# A nanobody against a HicB family antitoxin

A phenylalanine at the end of a target helix offered a broad, nonpolar ring, and several side chains of the starting nanobody gathered around it. The target was a HicB family antitoxin from a type II toxin-antitoxin system of Betaproteobacteria, possibly a single domain of it. All structures and outcomes here were computed, and none came from an assay.

Target sequence: MVTFMAFVRRQADGSCTVEFPDLPGCVAVAAHPEHAGALAGDELARYLAALTQFGEPIPKPSSNAQLAHDPRRGNAELVAFGIDPRLLGLAHALTYHTL

Starting nanobody: QVKLQESGGGLVQPGGSLRLSCASSVPISSFEFMGWYRQAPGKQRELVAGIMYNGRTYYADSVKGRFTISRDDAKNTVFLQMNSLTTEDTAVYYCNALQLLGGDRYDYWGQGTQVTVSS

Co-folded model of the target and the binder:
């Protein structure tokens, strides 16, 4: 199981946004907060599956501590989303590359 | 089931242009990724250009600024506009699509279309 942290924000119109700071462009918007988890999980799966076609390793997830101090967080809640990489054919992508 | 059909390949002189099309038998909105790969004789297949479900694009360094990928969801078609072609672009070009269904990953490939850049 690979876990990515997300910034979850409640908007003035009552909707929620879920943004994955380690995955540029991986964003879900839920009209109602009770749907945010499922929509974000779906978006995460779609994003990671598409990313494998670039032939690049999956980014190493940032720690909670790193994101707690990230300037992009603002007033967002930090929420953990897990995904099983075997369901996406990503088992070898659990080997992270920092170079 | 899912079928991808390439068209638009052919013979062109250096400096010329071609537009490849990849028509899908199903809505392309159902794909997480569509892209163009190419394979020249004696070389490995390489990703040339791709487009994600969210509109993010990718280009190999060798084609940046010369090739443009685009999609038309209403026509279920992905296009590759190839400009300023050189002999190094000679290859069979394959359309690829990635689909997640029920947590399973499916990759679809077209039959390929030949692009030949020669005097």
């Amino acid at each position: 199981m690979v876990t990515f942290m997300a910034f979850v924000r409640r908007q003035a119109d009552g909707s929620c946004t879920v943004e994955f700071p380690d995955l540029p462009g991986c964003v879900a918007v839920a009209a109602h907060p009770e749907h945010a988890g499922a929509l974000a999980g779906d978006e995460l799966a779609r994003y990671l599956a598409a990313l494998t076609q670039f032939g690049e390793p999956i980014p190493k997830p940032s720690s909670n501590a790193q994101l707690a101090h990230d300037p992009r967080r603002g007033n967002a809640e930090l929420v953990a989303f897990g995904i099983d990489p075997r369901l996406l054919g990503l088992a070898h992508a659990l080997t992270y590359h920092t170079l | 089931q899912v079928k991808l059909q390439e068209s638009g390949g052919g013979l062109v002189q250096p400096g010329g242009s071609l537009r490849l099309s990849c028509a899908s038998s199903v809505p392309i909105s159902s794909f997480e990724f569509m892209g163009w790969y190419r394979q020249a004789p004696g070389k490995q297949r390489e990703l040339v250009a791709g487009i994600m479900y969210n509109g993010r694009t990718y280009y190999a360094d060798s084609v940046k600024g010369r090739f443009t990928i685009s999609r038309d969801d209403a026509k279920n078609t992905v296009f590759l506009q190839m400009n300023s072609l050189t002999t190094e672009d000679t290859a069979v070009y394959y359309c690829n699509a990635l689909q997640l269904l029920g947590g399973d990953r499916y990759d679809y490939w077209g039959q390929g279309t030949q692009v030949t850049v020669s005097s």

Numbering ran sequentially along each chain, without an antibody scheme. The target's phenylalanine, F54, lay against binder F33, L47, M52 and Y58. In the binder's first antigen-binding loop, CDR1, E32 formed a salt bridge with target R46. In CDR2, Y53 rested on target E43, R46 and Y47, while R105 in CDR3 hydrogen-bonded to target T52 and the L88 backbone.

Each mutant was made from the running best and compared with it. All replacements were in the binder.

## E32Y, Y53N and R105L

Replacing E with Y at position 32, Y with N at position 53 and R with L at position 105 was predicted to disfavor binding strongly. The original side chains had supplied the salt bridge to target R46 and hydrogen bonds to target E43, T52 and L88. No reliable pose emerged, so the loss could not be traced to one replacement.

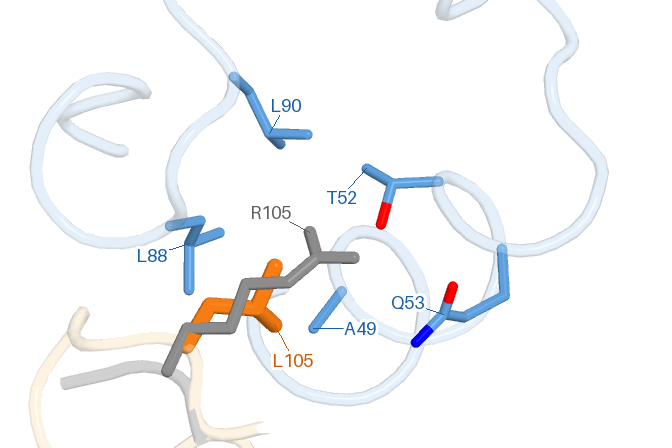
R105L overlaid on the earlier pose near target T52, Q53 and L88, with the old side chain gray, the new one orange and target residues blue. Only one of the repeated predictions is pictured each time, with dashes for its possible hydrogen bonds; the text goes by what most predictions agree on, which may be fewer bonds.

## E32D, F33K and R56Y

According to the prediction, the mutant with E to D at position 32, F to K at position 33 and R to Y at position 56 bound far worse than the running best. Binder F33 had covered target A50, Q53 and F54. Burying a charge there may have been costly, but the mutant's placement was too uncertain to tell.

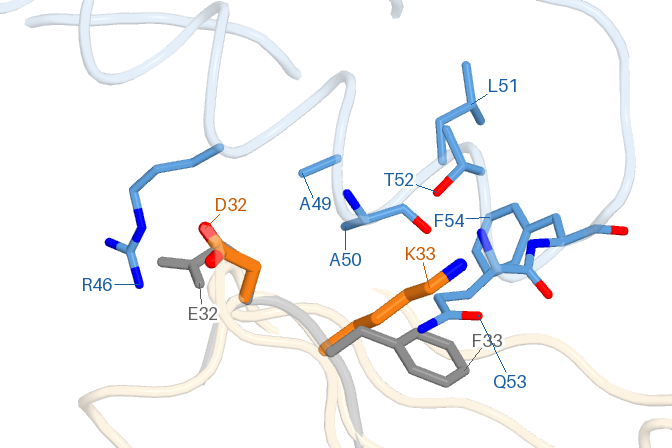
F33K and E32D overlaid on the earlier pose near target R46, A50 and F54.

## S29E, F33Q and R56L

S to E at position 29, F to Q at position 33 and R to L at position 56 made the binder far worse at holding the target in the prediction. The mutant lacked both the F33 ring and the arginine that had hydrogen-bonded to target Y47. Without a dependable structure, the effects could not be separated.

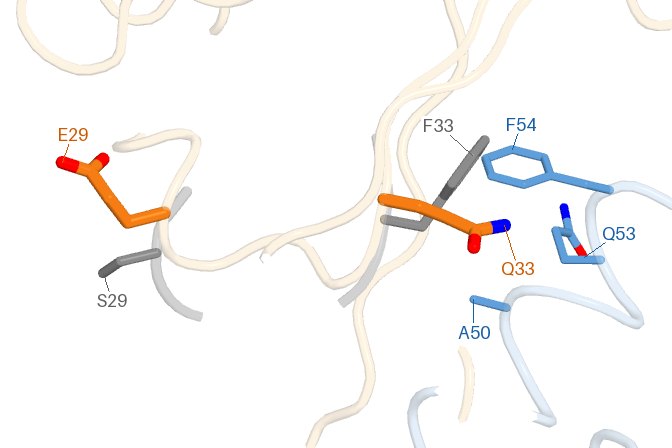
F33Q and S29E with target A50, Q53 and F54.

## M52A, L98I and R105Y

Together, M to A at position 52, L to I at position 98 and R to Y at position 105 strongly disfavored predicted binding. Binder M52 had spanned target Y47, A50 and F54, a reach alanine could hardly match. The other replacements also altered contact residues, however, and the pose was unresolved.

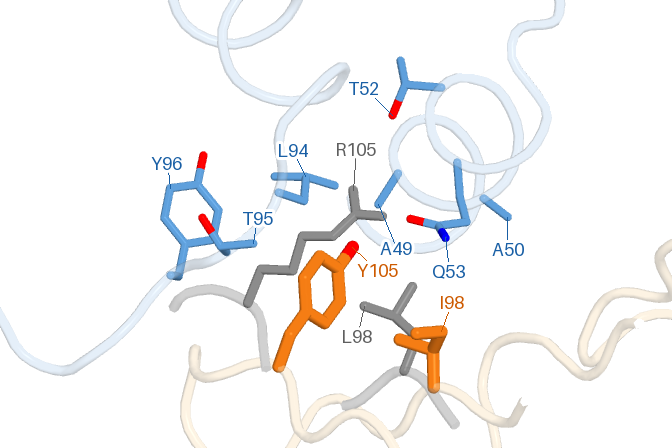
R105Y and L98I with target A49, T52 and Q53.

## E32D, Y58K and D104E

The mutant with E to D at position 32, Y to K at position 58 and D to E at position 104 was predicted to bind better, and it became the running best. Like the tyrosine before it, K58 lay against target F54, but it added a hydrogen bond to that residue's backbone and a salt bridge to target E56. Lysine's hydrocarbon stem and charged tip plausibly suited a ring beside an acid.

Binder D32 kept the salt bridge to target R46, and E104 only grazed target L87. Binder R56 and R105 also gained contacts, so K58 could not be given sole credit.

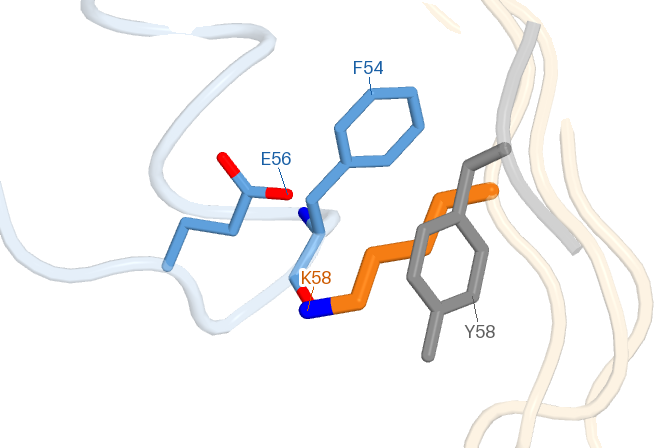
Y58K with target F54 and E56.

## R105Y

According to the prediction, R to Y at position 105 made the binder far worse at holding the target. The arginine had hydrogen-bonded to target T52 and Q53 and to the backbone of L87 and L88. The mutant had no trustworthy pose, but a rigid, neutral tyrosine probably could not replace a flexible side chain rich in hydrogen-bond donors.

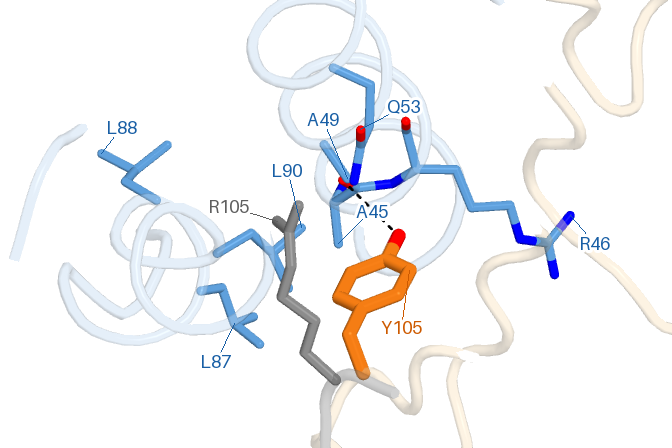
R105Y with target A49, Q53, L87 and L88.

## N96F

N to F at position 96 favored binding in the prediction and was carried forward. The asparagine had hydrogen-bonded to target Q53. The new ring rested against Q53 instead, while binder Y37 moved its hydrogen bond from that residue's backbone to its side chain. Covering the glutamine while preserving a polar partner may have outweighed the hydrogen bonds lost by binder R56 and K58.

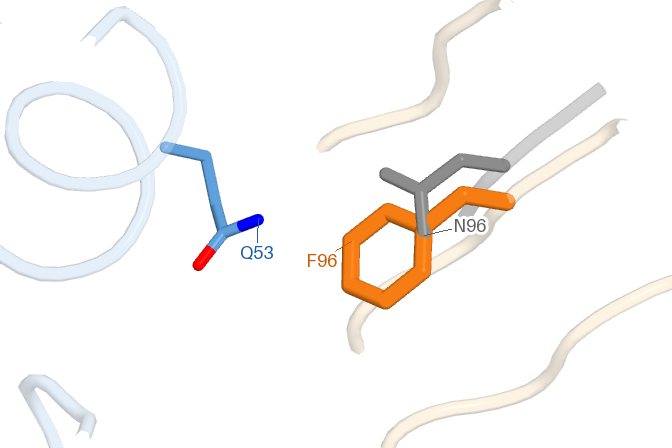
N96F with target Q53.

## F33L

The mutant with F to L at position 33 was predicted to bind worse than the running best. Leucine still touched target A50, Q53 and F54, but binder Y53 lost its packing against target E43 and Y47, and binder R56 left target F54. The cost may therefore have been indirect.

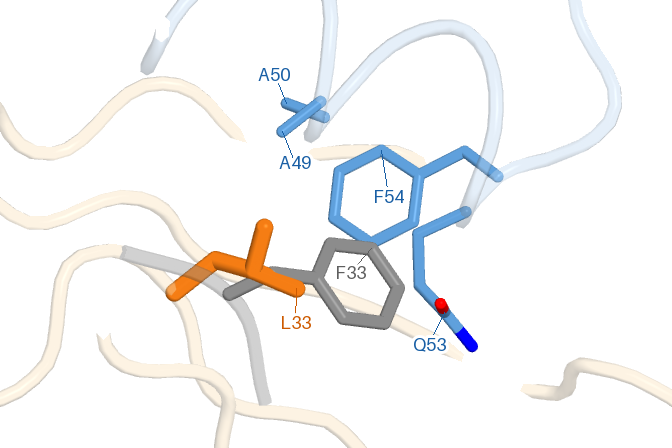
F33L with target A50, Q53 and F54.

## D32E, F33L and L100Y

D to E at position 32, F to L at position 33 and L to Y at position 100 greatly weakened the binder's predicted hold. Binder L100 had fitted against target A45, R46 and A49, where tyrosine may have been too bulky. No reliable pose was available to check this, and leucine at 33 had already been unfavorable alone.

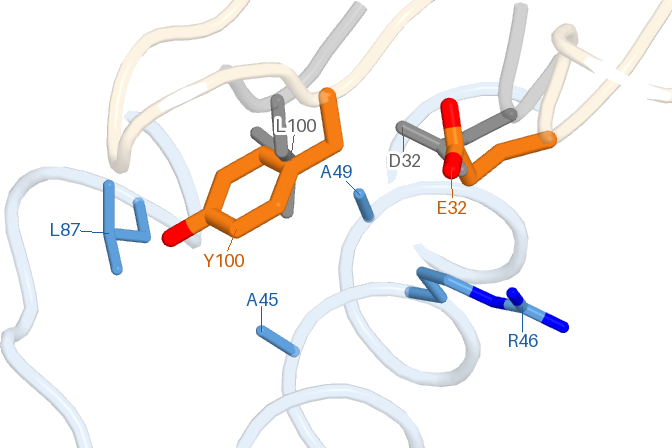
L100Y and D32E with target A45, R46 and A49.

## D32G, Y53E and T57L

D to G at position 32, Y to E at position 53 and T to L at position 57 strongly disfavored computed binding. Binder E53 gained a salt bridge to target R46, but put a negative charge beside target E43, the tyrosine's former hydrogen-bond partner. Repulsion plausibly contributed, as did the near loss of contact between binder position 32 and R46. Binder position 57 remained peripheral.

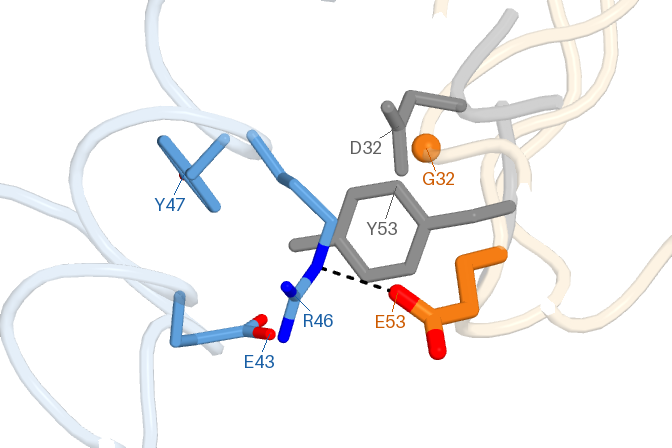
Y53E and D32G with target E43, R46 and Y47.

## D32V, R56K and L100I

According to the prediction, the mutant with D to V at position 32, R to K at position 56 and L to I at position 100 bound worse. V32 touched target R46 and A50 but offered no complementary charge, while K56 preserved the contact with target F54. I100 kept target A49 and lost A45 and R46, perhaps because isoleucine branches closer to the backbone.

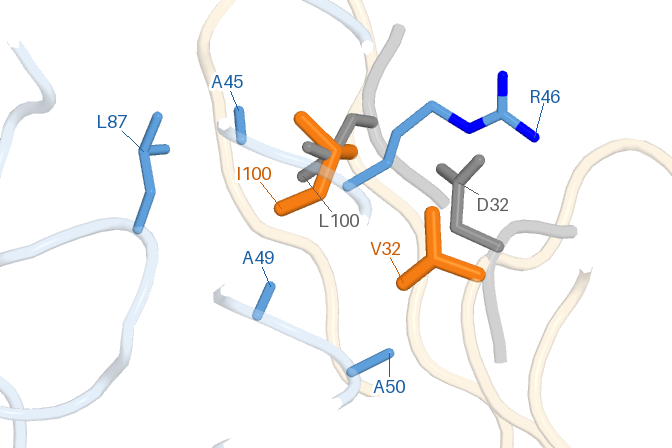
L100I and D32V with target A45, R46, A49 and A50.

## F31L

F to L at position 31 left the binder's predicted hold about the same. Neither side chain made steady contact with the target, which fitted the neutral result. The running best kept F31.

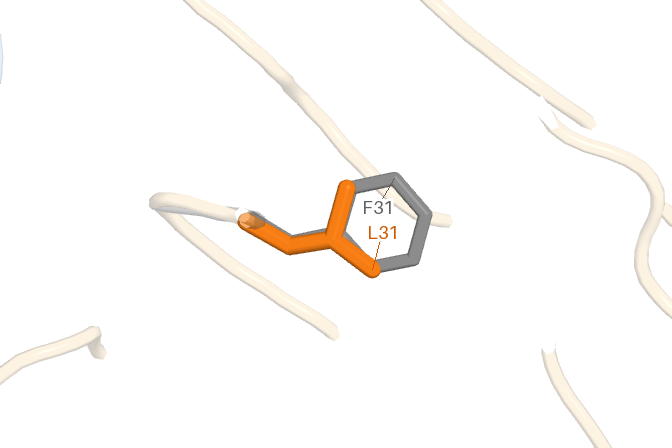
F31L, with no target residue near enough to draw.

## F33A, I51V and E104Q

F to A at position 33, I to V at position 51 and E to Q at position 104 were predicted to favor binding, and all were carried forward. A33 still touched target A50 and F54 but no longer Q53, while binder positions 51 and 104 stayed at the fringe. Binder Y37 regained its hydrogen bond to the target Q53 backbone, as did binder R56 with target Y47.

Removing the ring may have let the surfaces settle differently. Yet leucine at 33 had fared worse, so smaller was not simply better, and alanine was never tested alone.

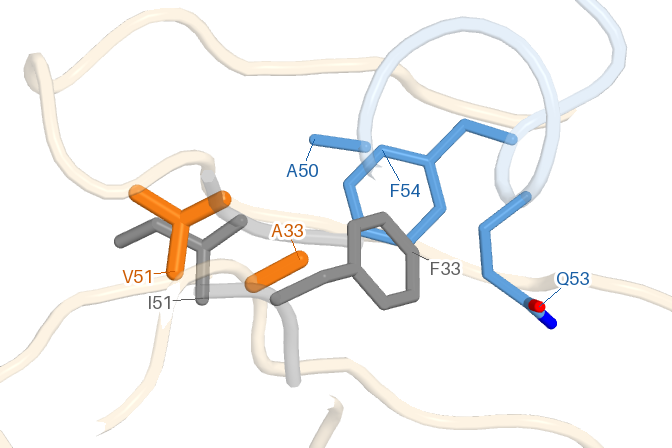
F33A and I51V with target A50, Q53 and F54.

## D32T, Y53S and N54I

The mutant with D to T at position 32, Y to S at position 53 and N to I at position 54 was predicted to bind worse than the running best. T32 stayed against target R46, but serine lost the tyrosine's contacts with target E43, R46 and Y47. Binder I54 settled onto Y47, possibly compensating in part.

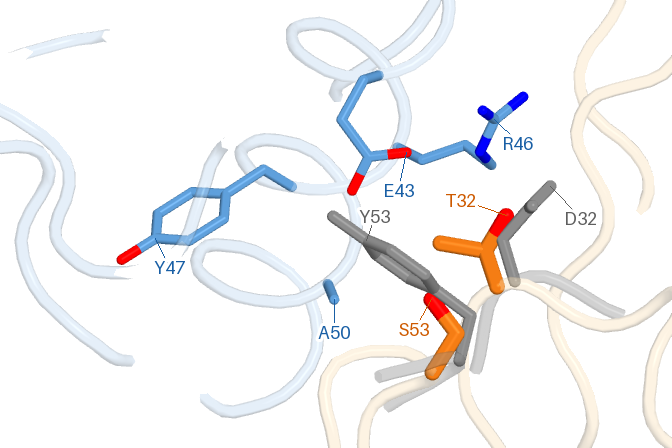
Y53S and D32T with target E43, R46 and Y47.

## Y53Q

According to the prediction, Y to Q at position 53 made the binder far worse at holding the target. Although capable of hydrogen bonding, glutamine made no lasting contact where tyrosine had engaged target E43, R46 and Y47. A new salt bridge between binder R56 and target E56 did not make up the loss.

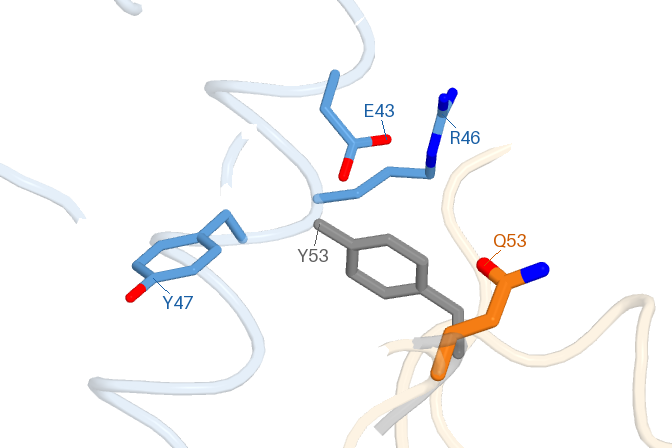
Y53Q with target E43, R46 and Y47.

## Y53L

Y to L at position 53 strongly disfavored modelled binding. Leucine found no steady partner, and binder M52 lost touch with target Y47. Together with the glutamine result, this suggested that neither polarity nor hydrophobicity sufficed, and that tyrosine's flat ring and hydroxyl-tipped reach mattered.

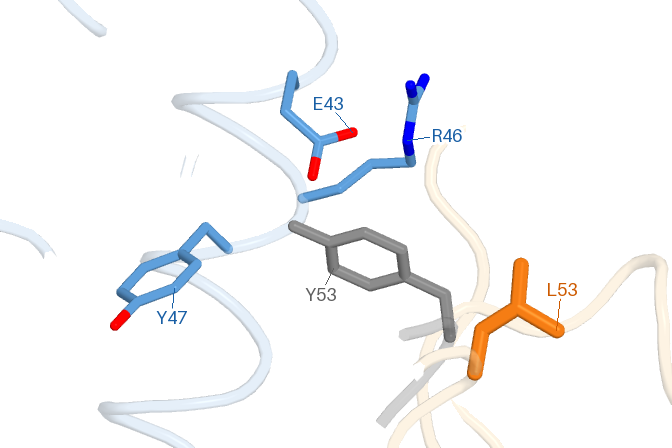
Y53L with target E43, R46 and Y47.

## G50I, Y53F and L98M

The mutant with G to I at position 50, Y to F at position 53 and L to M at position 98 bound far worse in the prediction. Phenylalanine lacked the hydroxyl for bonding to target E43, and isoleucine may have crowded target F54. With simultaneous replacements and an uncertain pose, the hydroxyl's own worth remained unknown.

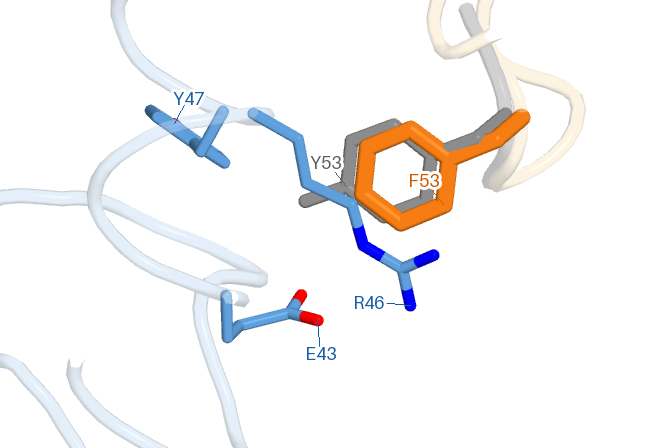
Y53F overlaid on the earlier pose near target E43, R46 and Y47.

## K58V, L98S and R105Y

K to V at position 58, L to S at position 98 and R to Y at position 105 greatly weakened the predicted hold on the target. V58 still touched target F54 and E56 but could form no salt bridge, and S98 lost target A49. Y105 lay against A49 without arginine's hydrogen bonds to target Q53 and the L87 backbone. Each loss could have contributed.

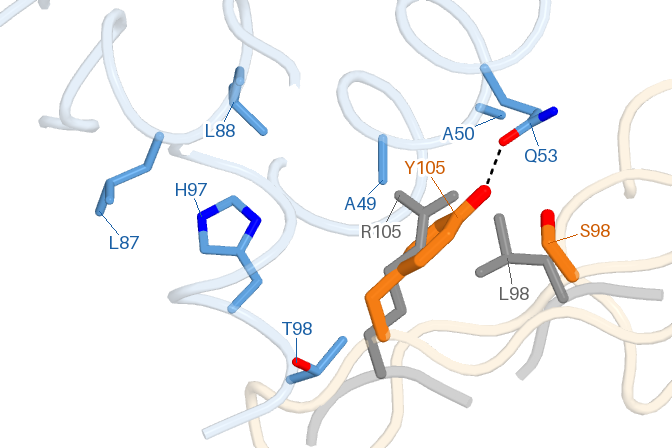
R105Y and L98S with target A49, Q53 and L87.

## The resulting design

The best design overall carried D32, A33, V51, K58, F96 and Q104. It was predicted to bind far better than the starting nanobody, and its interface was modelled with confidence.

Final sequence: QVKLQESGGGLVQPGGSLRLSCASSVPISSFDAMGWYRQAPGKQRELVAGVMYNGRTKYADSVKGRFTISRDDAKNTVFLQMNSLTTEDTAVYYCFALQLLGGQRYDYWGQGTQVTVSS

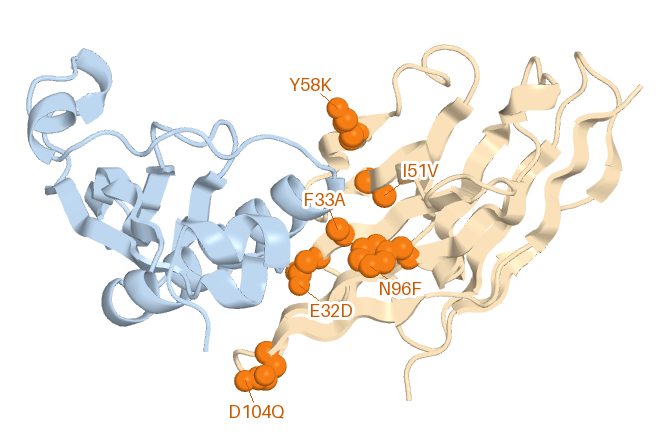
The whole final complex, with the target pale blue, the binder pale orange and side chains that differ from the start as orange spheres.

## What this target wanted from a binder

The predictions most clearly favored tyrosine at binder position 53, lying across target E43, R46 and Y47 and hydrogen-bonding to E43, and arginine at 105, bonding to target Q53 and the L87 backbone.

Around target F54, the favored design kept nonpolar L47 and M52, with K58 reaching the neighboring target acid E56. Target Q53 was best served by a ring at binder position 96 alongside hydrogen bonds from Y37. Leucines at 98 and 100 covered the patch around target A49, an aspartate at 32 faced target R46, and alanine sufficed at 33. Support for the choices at 32, 52, 58, 98 and 100, and for that alanine, came only from combined replacements, and L47 was never varied.

The predictions argued against glutamine or leucine at 53, tyrosine at 105 and leucine at 33. More tentatively, they discouraged an acid beside target E43, lysine or glutamine at binder position 33, and tyrosine or isoleucine at 100.